The target is the cyclin-dependent kinase 5 activator 2-like protein from Homosclerophorida.

Target sequence: MGATVSLSTTSRSDALSKKNLPASAKKLKRGLAIVSDPLGSIKRWSAKMKQRKAARLQQQQQQQSQRVHTLSSNELMQRFSKSICRQCDSRMKVVPNDIERWIRSVDETLIMQGWQDHEYVSESSLVFMYMMAKATCTESQVSSLQDLKMTVLICLFLGFSYTGNEISYPLKPFLCTADKKLFWDRCMQITLNMSSQMLRLNSDSDYYHTIRQELYSQ

Starting binder sequence: QLRFLEGDTSTPRGRRLVQRGFYVALHLFRQKYGDAKRDKADAMERAINALDFGRAEELAREILA

The predicted pose of the binder on its target:
Amino acid sequence: MGATVSLSTTSRSDALSKKNLPASAKKLKRGLAIVSDPLGSIKRWSAKMKQRKAARLQQQQQQQSQRVHTLSSNELMQRFSKSICRQCDSRMKVVPNDIERWIRSVDETLIMQGWQDHEYVSESSLVFMYMMAKATCTESQVSSLQDLKMTVLICLFLGFSYTGNEISYPLKPFLCTADKKLFWDRCMQITLNMSSQMLRLNSDSDYYHTIRQELYSQ
Amino acid sequence: QLRFLEGDTSTPRGRRLVQRGFYVALHLFRQKYGDAKRDKADAMERAINALDFGRAEELAREILA
Repeated sequence: MGATVSLSTTSRSDALSKKNLPASAKKLKRGLAIVSDPLGSIKRWSAKMKQRKAARLQQQQQQQSQRVHTLSSNELMQRFSKSICRQCDSRMKVVPNDIERWIRSVDETLIMQGWQDHEYVSESSLVFMYMMAKATCTESQVSSLQDLKMTVLICLFLGFSYTGNEISYPLKPFLCTADKKLFWDRCMQITLNMSSQMLRLNSDSDYYHTIRQELYSQ
Repeated sequence: QLRFLEGDTSTPRGRRLVQRGFYVALHLFRQKYGDAKRDKADAMERAINALDFGRAEELAREILA
């Protein structure tokens, strides 16, 4: 049964590999090139006041940029859920809150059953799920609300399986119907078709950042 | 087609990530097939443990056939 394979111990370090920040050194090259008017004591005083105003404005812009650059998990969940709704046939009448409830219900169940100590839903898990759902929750692959729910929960199951604390998560919390065969067949098909992307997301920080930026723009 | 072979196996981290992907597939196979494909699933597990991903992929294809 191989259930004792403890490769899940790598999840802590792999999930935190968001250290590849954009070219911060390049941003420093241009900030010091501005030349103030150097003449006279009155002009020096005026230049000092302009410098203080510019520094305050830069700090305000940096704080604003940091807020936009880093969204909360709740905000990212909304963007994720909206992106799925946009991909789906409008006749399904799914709203973003439906998708969020499906995901949070499973996350809460796994905590209650002792598979997780805290919420799985985070920026990194939503980036993973977005990569998966963008490719799998399409009109050509999803023909009903129940198919959509199953596909979303498959993406969540694979998110837990590839990035969570365990490898052998139980299937039952992710089943939205009694049809285990359909869930398994679709889950395996998705796994086989997307295994390389799932591995790359965790091993290639530039690829992770690309997908993260796509999610942020939703 | 299986896509596990497209992972970066030139580094220890890359090999562990590919190994995790194969264990997820093995878990799904054991859930679906149980004892019917036990010998092949056990052989696949041994191949995964040994980082023999070529063999693991062959066995995965045989299980799915």

All structures and binding outcomes described here were computed by a prediction model, and none was measured experimentally.

## Variant 1: L28Y

The swap L28Y, in the binder's first helix, was predicted to destabilize the complex severely. In the starting design, Leu28 lay against the target's Phe157, Trp184, Cys187 and Met188, with a backbone hydrogen bond to Trp184. With tyrosine there, the binder could not be placed reliably. This hydrophobic patch probably had too little room for a rigid ring tipped with a hydroxyl. The starting design remained the reference, the best design so far and the basis for the next variant.

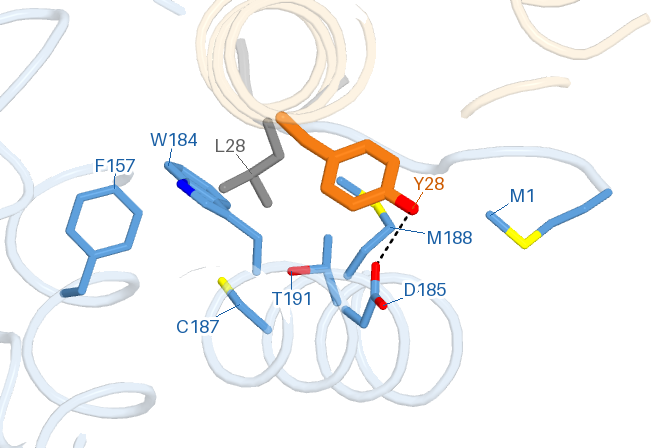
L28Y, with the old side chain in gray, the new one in orange and target residues, including Phe157, Trp184, Cys187 and Met188, in blue. Only one of the repeated predictions is pictured each time, with dashes for its possible hydrogen bonds; the text follows the consensus of the predictions, so the two can differ.

## Variant 2: F4W/F29L

Together, F4W/F29L were predicted to improve binding. In a binder loop, Trp4 rested on the target's Leu192 as phenylalanine had, while Leu29 in the first helix preserved the contacts with target Trp184 and Met188. The binder's Leu5 gained a backbone hydrogen bond to target Ser195. The larger indole may have settled the loop more favorably, although neither swap was tested alone. This variant became the reference.

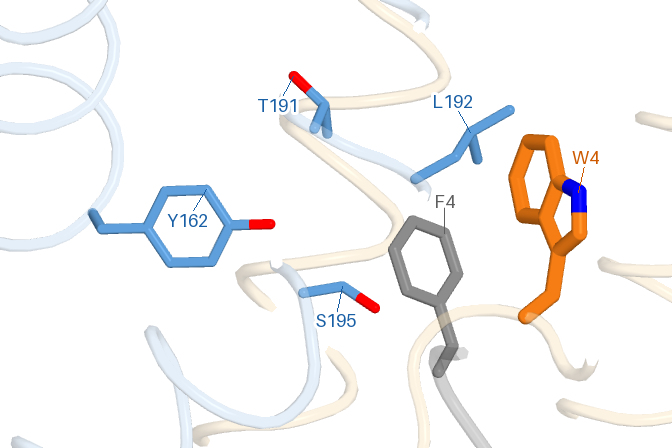
F4W beside the target's Tyr162, Thr191, Leu192 and Ser195.

## Variant 3: K32S

K32S was predicted to impair binding. Lys32, in the binder's first helix, had lain along the target's Trp184 and formed a salt bridge with Asp185, despite the like charge of target Lys181 nearby. Serine, short and neutral, hardly reached any of them. The binder shifted, bringing its Gln31 against Trp184, but its His27 lost a hydrogen bond to the backbone of target Tyr169, and its Leu28 lost the Phe157 contact and the backbone bond to Trp184. Lysine's reach and charge apparently outweighed any repulsion, and it was retained.

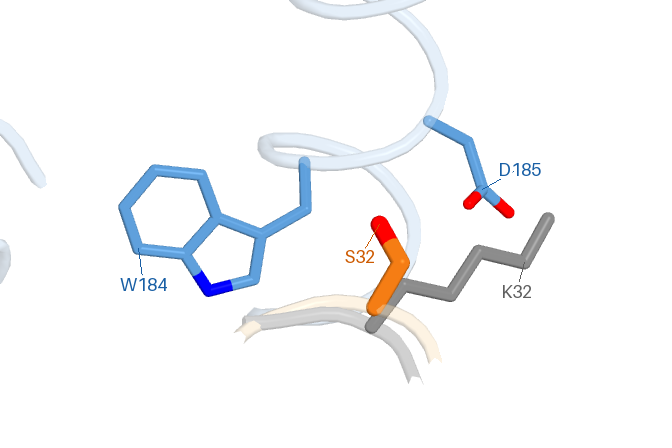
K32S near target Trp184 and Asp185, with the old binder laid onto the new pose.

## Variant 4: R13Y/R20Y

With R13Y/R20Y, the complex was predicted to be greatly destabilized. Both arginines had reached from the binder's first helix to the target's main chain. Arg13 hydrogen-bonded to target Asn202 and touched Ser203, while Arg20 bonded to target Ser161, Gly164 and Glu166 and lay against Tyr162 and Ile167. The variant had no dependable bound arrangement, plausibly because a tyrosine hydroxyl cannot replace the spread of hydrogen-bond donors on arginine. Neither swap was kept.

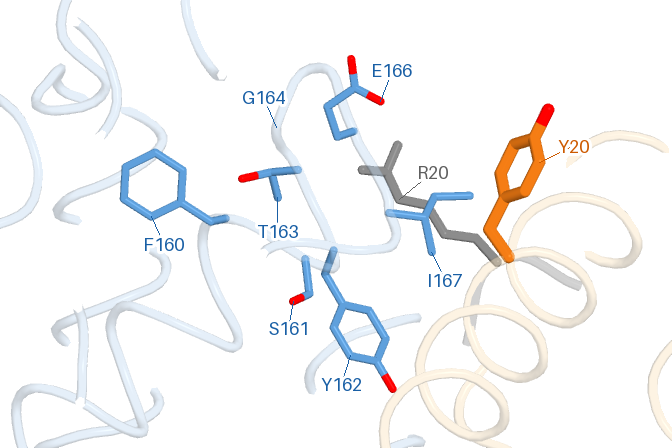
R20Y near target Ser161, Tyr162, Gly164 and Glu166, with the variant laid onto the earlier design's pose.

## Variant 5: G21I/L64M

The pair G21I/L64M was predicted to impair binding. In the binder's first helix, Gly21 had only grazed target Tyr162, whereas isoleucine pressed against Tyr162, Ser195 and Met198. Binder Val18 also gained contact with target Leu199. However, Met64 in the binder's third helix did not maintain leucine's contact with target Trp184, and binder Leu5 lost its bond to Ser195. The added packing seemingly did not repay these losses, and the reference stood.

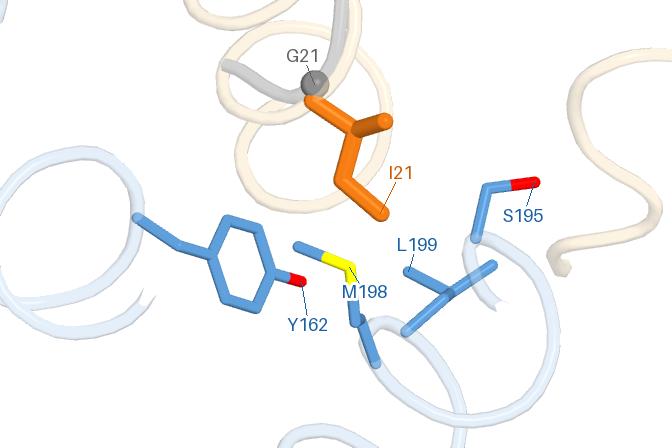
G21I among the target's Tyr162, Ser195, Met198 and Leu199.

## Variant 6: L28T

On its own, L28T was predicted to impair binding drastically. Where leucine had nestled among the target's Phe157, Trp184, Cys187 and Met188, threonine left the binder's position uncertain. A small polar residue had now fared badly, just as bulky tyrosine had, suggesting that this patch required both a nonpolar surface and a suitable size. Leucine stayed.

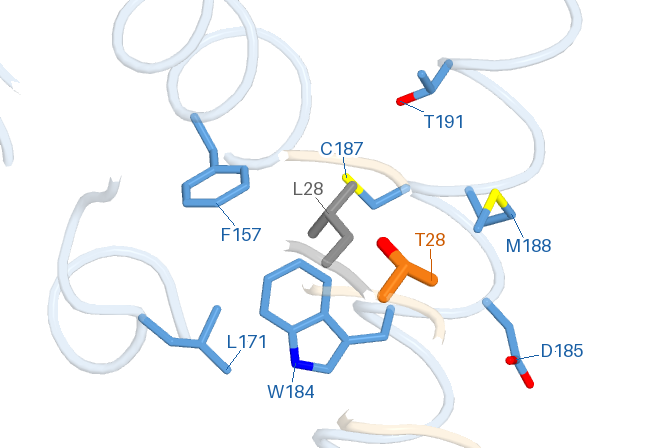
L28T facing target residues that include Phe157, Leu171, Trp184 and Met188.

## Variant 7: R20M/V24L

R20M/V24L was predicted to destabilize the complex strongly, and was set aside. No trustworthy pose emerged, so only the old contacts offered clues. Methionine's side chain could not donate the hydrogen bonds that binder Arg20 had made to the target's backbone. One helical turn along, Val24 had fitted against target Ser161 and Tyr162, where the longer leucine may have been crowded. Either swap could have been responsible.

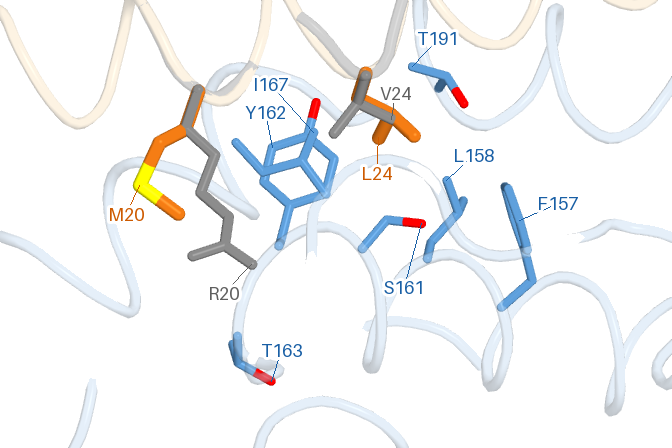
R20M/V24L near target Ser161, Tyr162 and Ile167, with the variant laid onto the earlier design's pose.

## Variant 8: W4L/R13E

Combining W4L/R13E was predicted to impair binding severely. Leu4 still touched the target's Leu192, but Glu13 gave up arginine's contacts with target Asn202 and Ser203 and merely brushed target Lys48. The binder moved, its Arg16 came close to the like charge of Lys48, and its Leu5 lost the bond to target Ser195. Glutamate cannot donate a hydrogen bond to a backbone carbonyl, which may have contributed, as may the smaller loop residue. Both swaps were dropped.

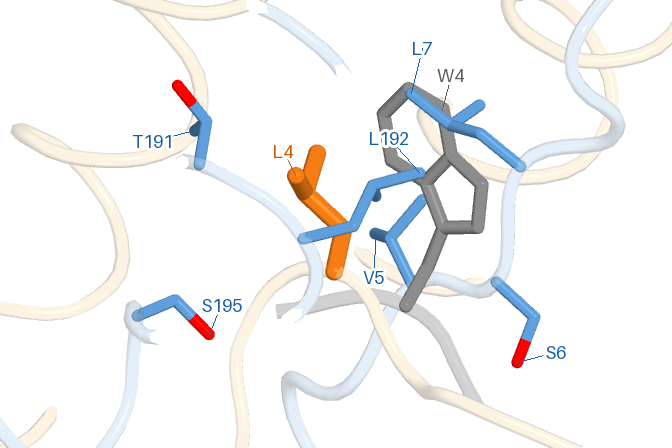
W4L near target Thr191, Leu192 and Ser195, with the old binder laid onto the new pose.

## Variant 9: E6Q/K32Y

For E6Q/K32Y, the prediction was a greatly destabilized complex. Gln6 in the binder's loop, like glutamate before it, only skimmed target Ser195, Ser196 and Leu199. Tyr32 stayed against target Trp184 and hydrogen-bonded to Lys181, but the salt bridge to Asp185 disappeared, as did binder Leu5's bond to Ser195. As with serine at position 32, losing the charge was a plausible cost, though the contacts did not explain so large a drop. The reference was unchanged.

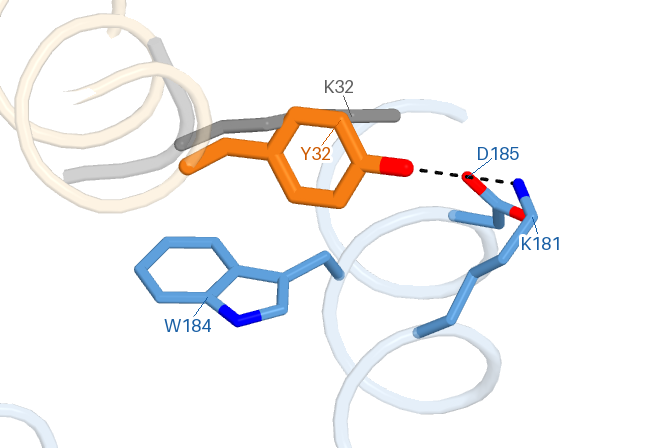
K32Y beside the target's Lys181, Trp184 and Asp185.

## Variant 10: V24D/L28V

V24D/L28V was predicted to impair binding greatly, and was not carried forward. The binder found no convincing placement. Aspartate put a charge where valine had been tucked against target Ser161 and Tyr162, and stripping water from a carboxylate is costly. Val28 may also have been too short to cover leucine's hydrophobic patch. The two effects could not be separated.

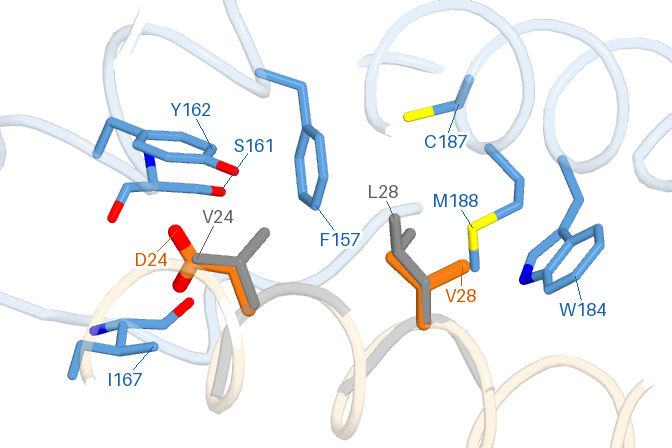
V24D/L28V near target Ser161, Tyr162, Trp184 and Met188, with the variant laid onto the earlier design's pose.

## Variant 11: H27S/L28V

The swaps H27S/L28V were predicted to destabilize the complex sharply. His27, in the binder's first helix, had touched Ser168 and bonded to the backbone of Tyr169 in a target loop, whereas serine made no lasting contact. Val28 still met target Trp184, Cys187 and Met188, but lost Phe157 and the backbone bond to Trp184.

Elsewhere, binder Trp4 gained backbone bonds to target Ser195 and Ser196 as Leu5 lost its own. Binder Gln31 moved from target Leu171 to Trp184, which binder Leu29 no longer touched. Shortening adjacent side chains probably left this region underfilled, and the reference was kept.

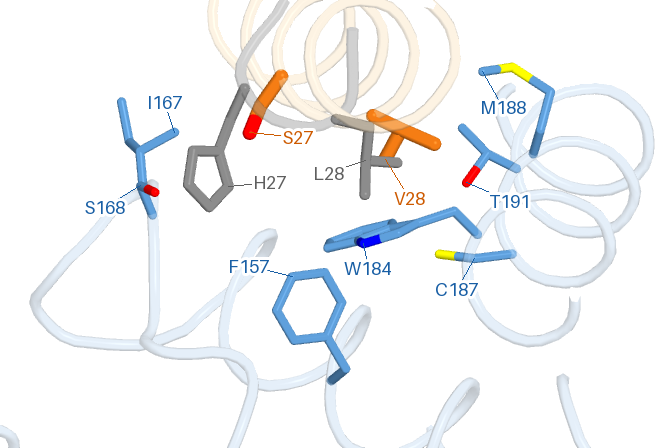
H27S/L28V with the target's Phe157, Ser168, Trp184 and Met188.

## Variant 12: A25V

A25V was predicted to stabilize the complex. Ala25, in the binder's first helix, had made glancing contact with target Met188. Valine extended that light touch to Thr191 and Leu192, and binder Arg20 gained packing against target Thr163. The extra methyl groups may have filled spare space beside the target helix without crowding it. This variant, carrying F4W/A25V/F29L, became the reference.

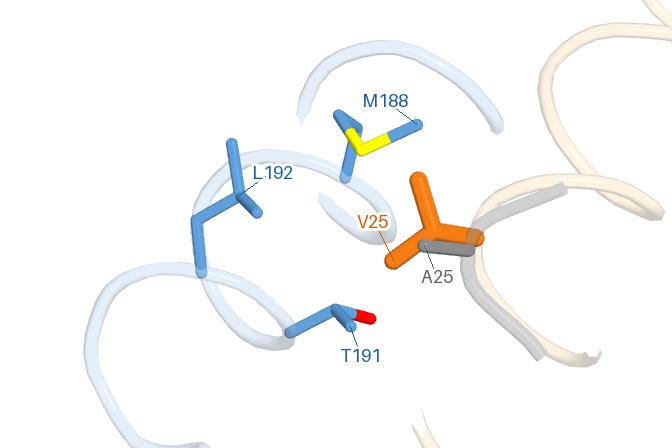
A25V opposite the target's Met188, Thr191 and Leu192.

## Variant 13: H27Q/K32I

With H27Q/K32I, binding was predicted to be impaired. Gln27 reproduced histidine's contacts with target Ser168 and Tyr169, while Ile32 stayed on target Trp184 but could not pair with Asp185. The binder shifted: its Gln31 gained contact with Trp184, but its Leu29 lost that contact, its Leu28 lost the backbone bond there, and its Arg20 left target Thr163. The missing salt bridge was again a likely contributor. Neither swap was adopted.

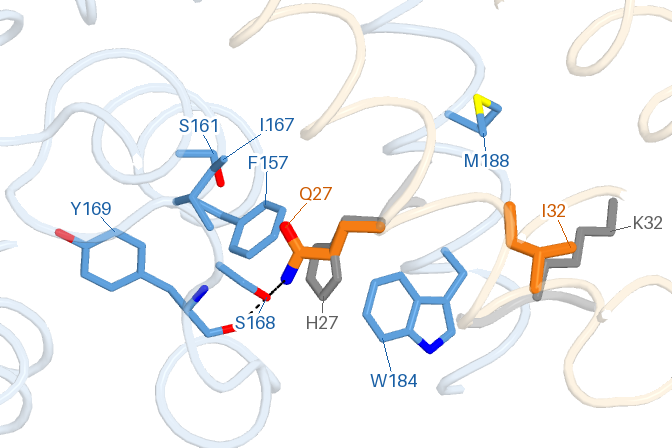
H27Q/K32I near target Ser168, Tyr169 and Trp184, with the old binder laid onto the new pose.

## Variant 14: Y33W/L64F

Y33W/L64F was predicted to leave binding about the same. Both original binder residues sat at the fringe of target Trp184. Trp33 found no consistent partner, while Phe64 settled against target Met188. Binder Trp4 traded target Leu192 for Thr191 and Ser195, and binder Leu17 gained a backbone bond to target Tyr162. Meanwhile, the binder's Leu5 and Arg20 lost packing against target Ser195 and Thr163, respectively. Gains and losses seemed to cancel, and the reference stood.

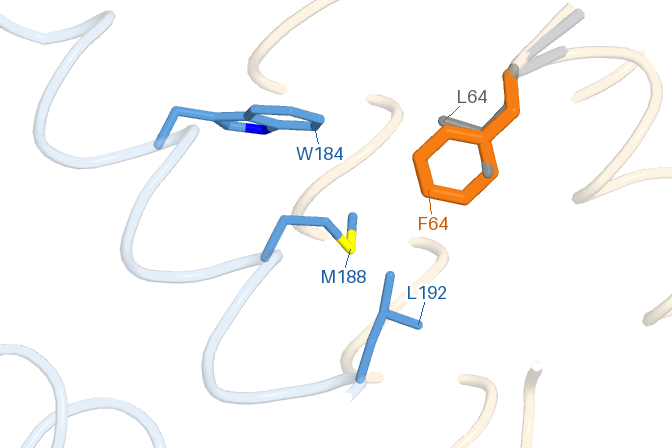
L64F near target Trp184, Met188 and Leu192, with the old binder laid onto the new pose.

## Variant 15: L28I/L29M

The pair L28I/L29M was predicted to improve binding. Ile28 kept target Trp184, Cys187 and Met188 as neighbors but gave up Phe157 and the backbone bond to Trp184, and Met29 retained only Met188. The gains appeared in the binder's loop as the pose shifted. Arg3 formed a backbone bond to target Ser195 and touched Ser196, and Trp4 moved from target Leu192 to Tyr162. Binder Leu5 and Arg20 lost their packing against target Ser195 and Thr163, respectively.

Isoleucine preserves leucine's size and hydrophobicity, which may be why it was accommodated, although the improvement could not be assigned to either swap. This variant became the reference.

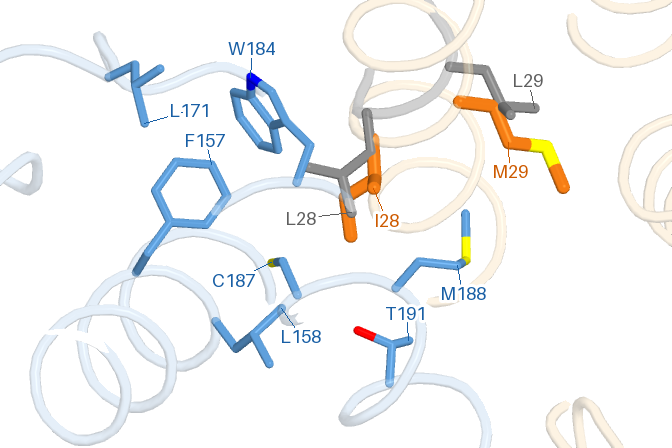
L28I/L29M with the target's Phe157, Trp184, Cys187 and Met188.

## Variant 16: R20Q/I28D

R20Q/I28D was predicted to destabilize the complex profoundly. In the reference, Arg20 bonded to the backbone of target Phe160, Ser161, Tyr162, Gly164 and Glu166, a network that the shorter glutamine was unlikely to span. Asp28 introduced a charge where isoleucine had covered target Trp184, Cys187 and Met188. Either change might explain why no reliable bound structure was obtained, and both were discarded.

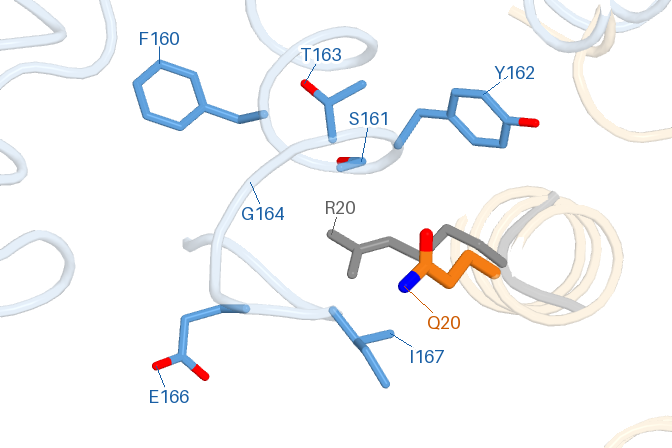
R20Q near target Phe160, Ser161, Tyr162, Gly164 and Glu166, with the variant laid onto the earlier design's pose.

## The final design and the target's preferences

The best design overall was variant 15, which differed from the start by F4W/A25V/L28I/F29M and was predicted to bind far better.

Final binder sequence: QLRWLEGDTSTPRGRRLVQRGFYVVLHIMRQKYGDAKRDKADAMERAINALDFGRAEELAREILA

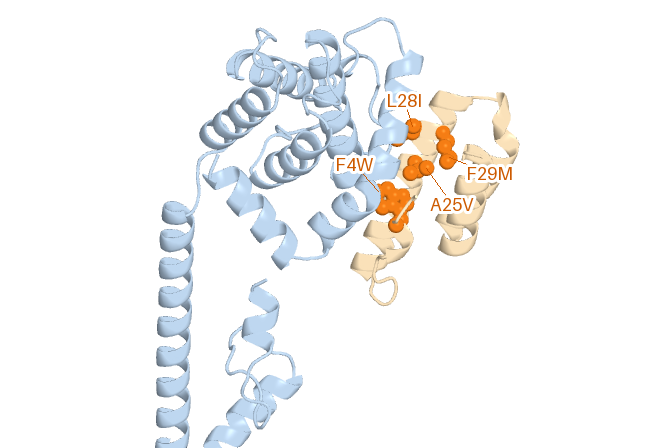
The whole final complex, with the target in pale blue, the binder in pale orange and side chains that differ from the start as orange spheres.

The predictions favored an interface carried by the binder's first helix. Position 28 called for a medium-sized aliphatic side chain, leucine or isoleucine, against target Trp184, Cys187 and Met188. Tyrosine and threonine were each highly unfavorable there, as were pairs containing valine or aspartate. The favored designs also kept Arg13 and Arg20 to hydrogen-bond with the target's backbone, a compact Val24 against target Ser161 and Tyr162, and His27 beside target Ser168, although the evidence for these came from paired swaps. At position 32, lysine combined packing against target Trp184 with a salt bridge to Asp185, and every variant replacing it fared worse.

Around this core, the predictions favored modest hydrophobic adjustments to the binder: valine at 25 and, as parts of pairs, tryptophan at 4 and leucine or methionine at 29. They argued against replacing the backbone-binding arginines, removing the charge at 32, or putting acidic residues at 13, 24 or 28.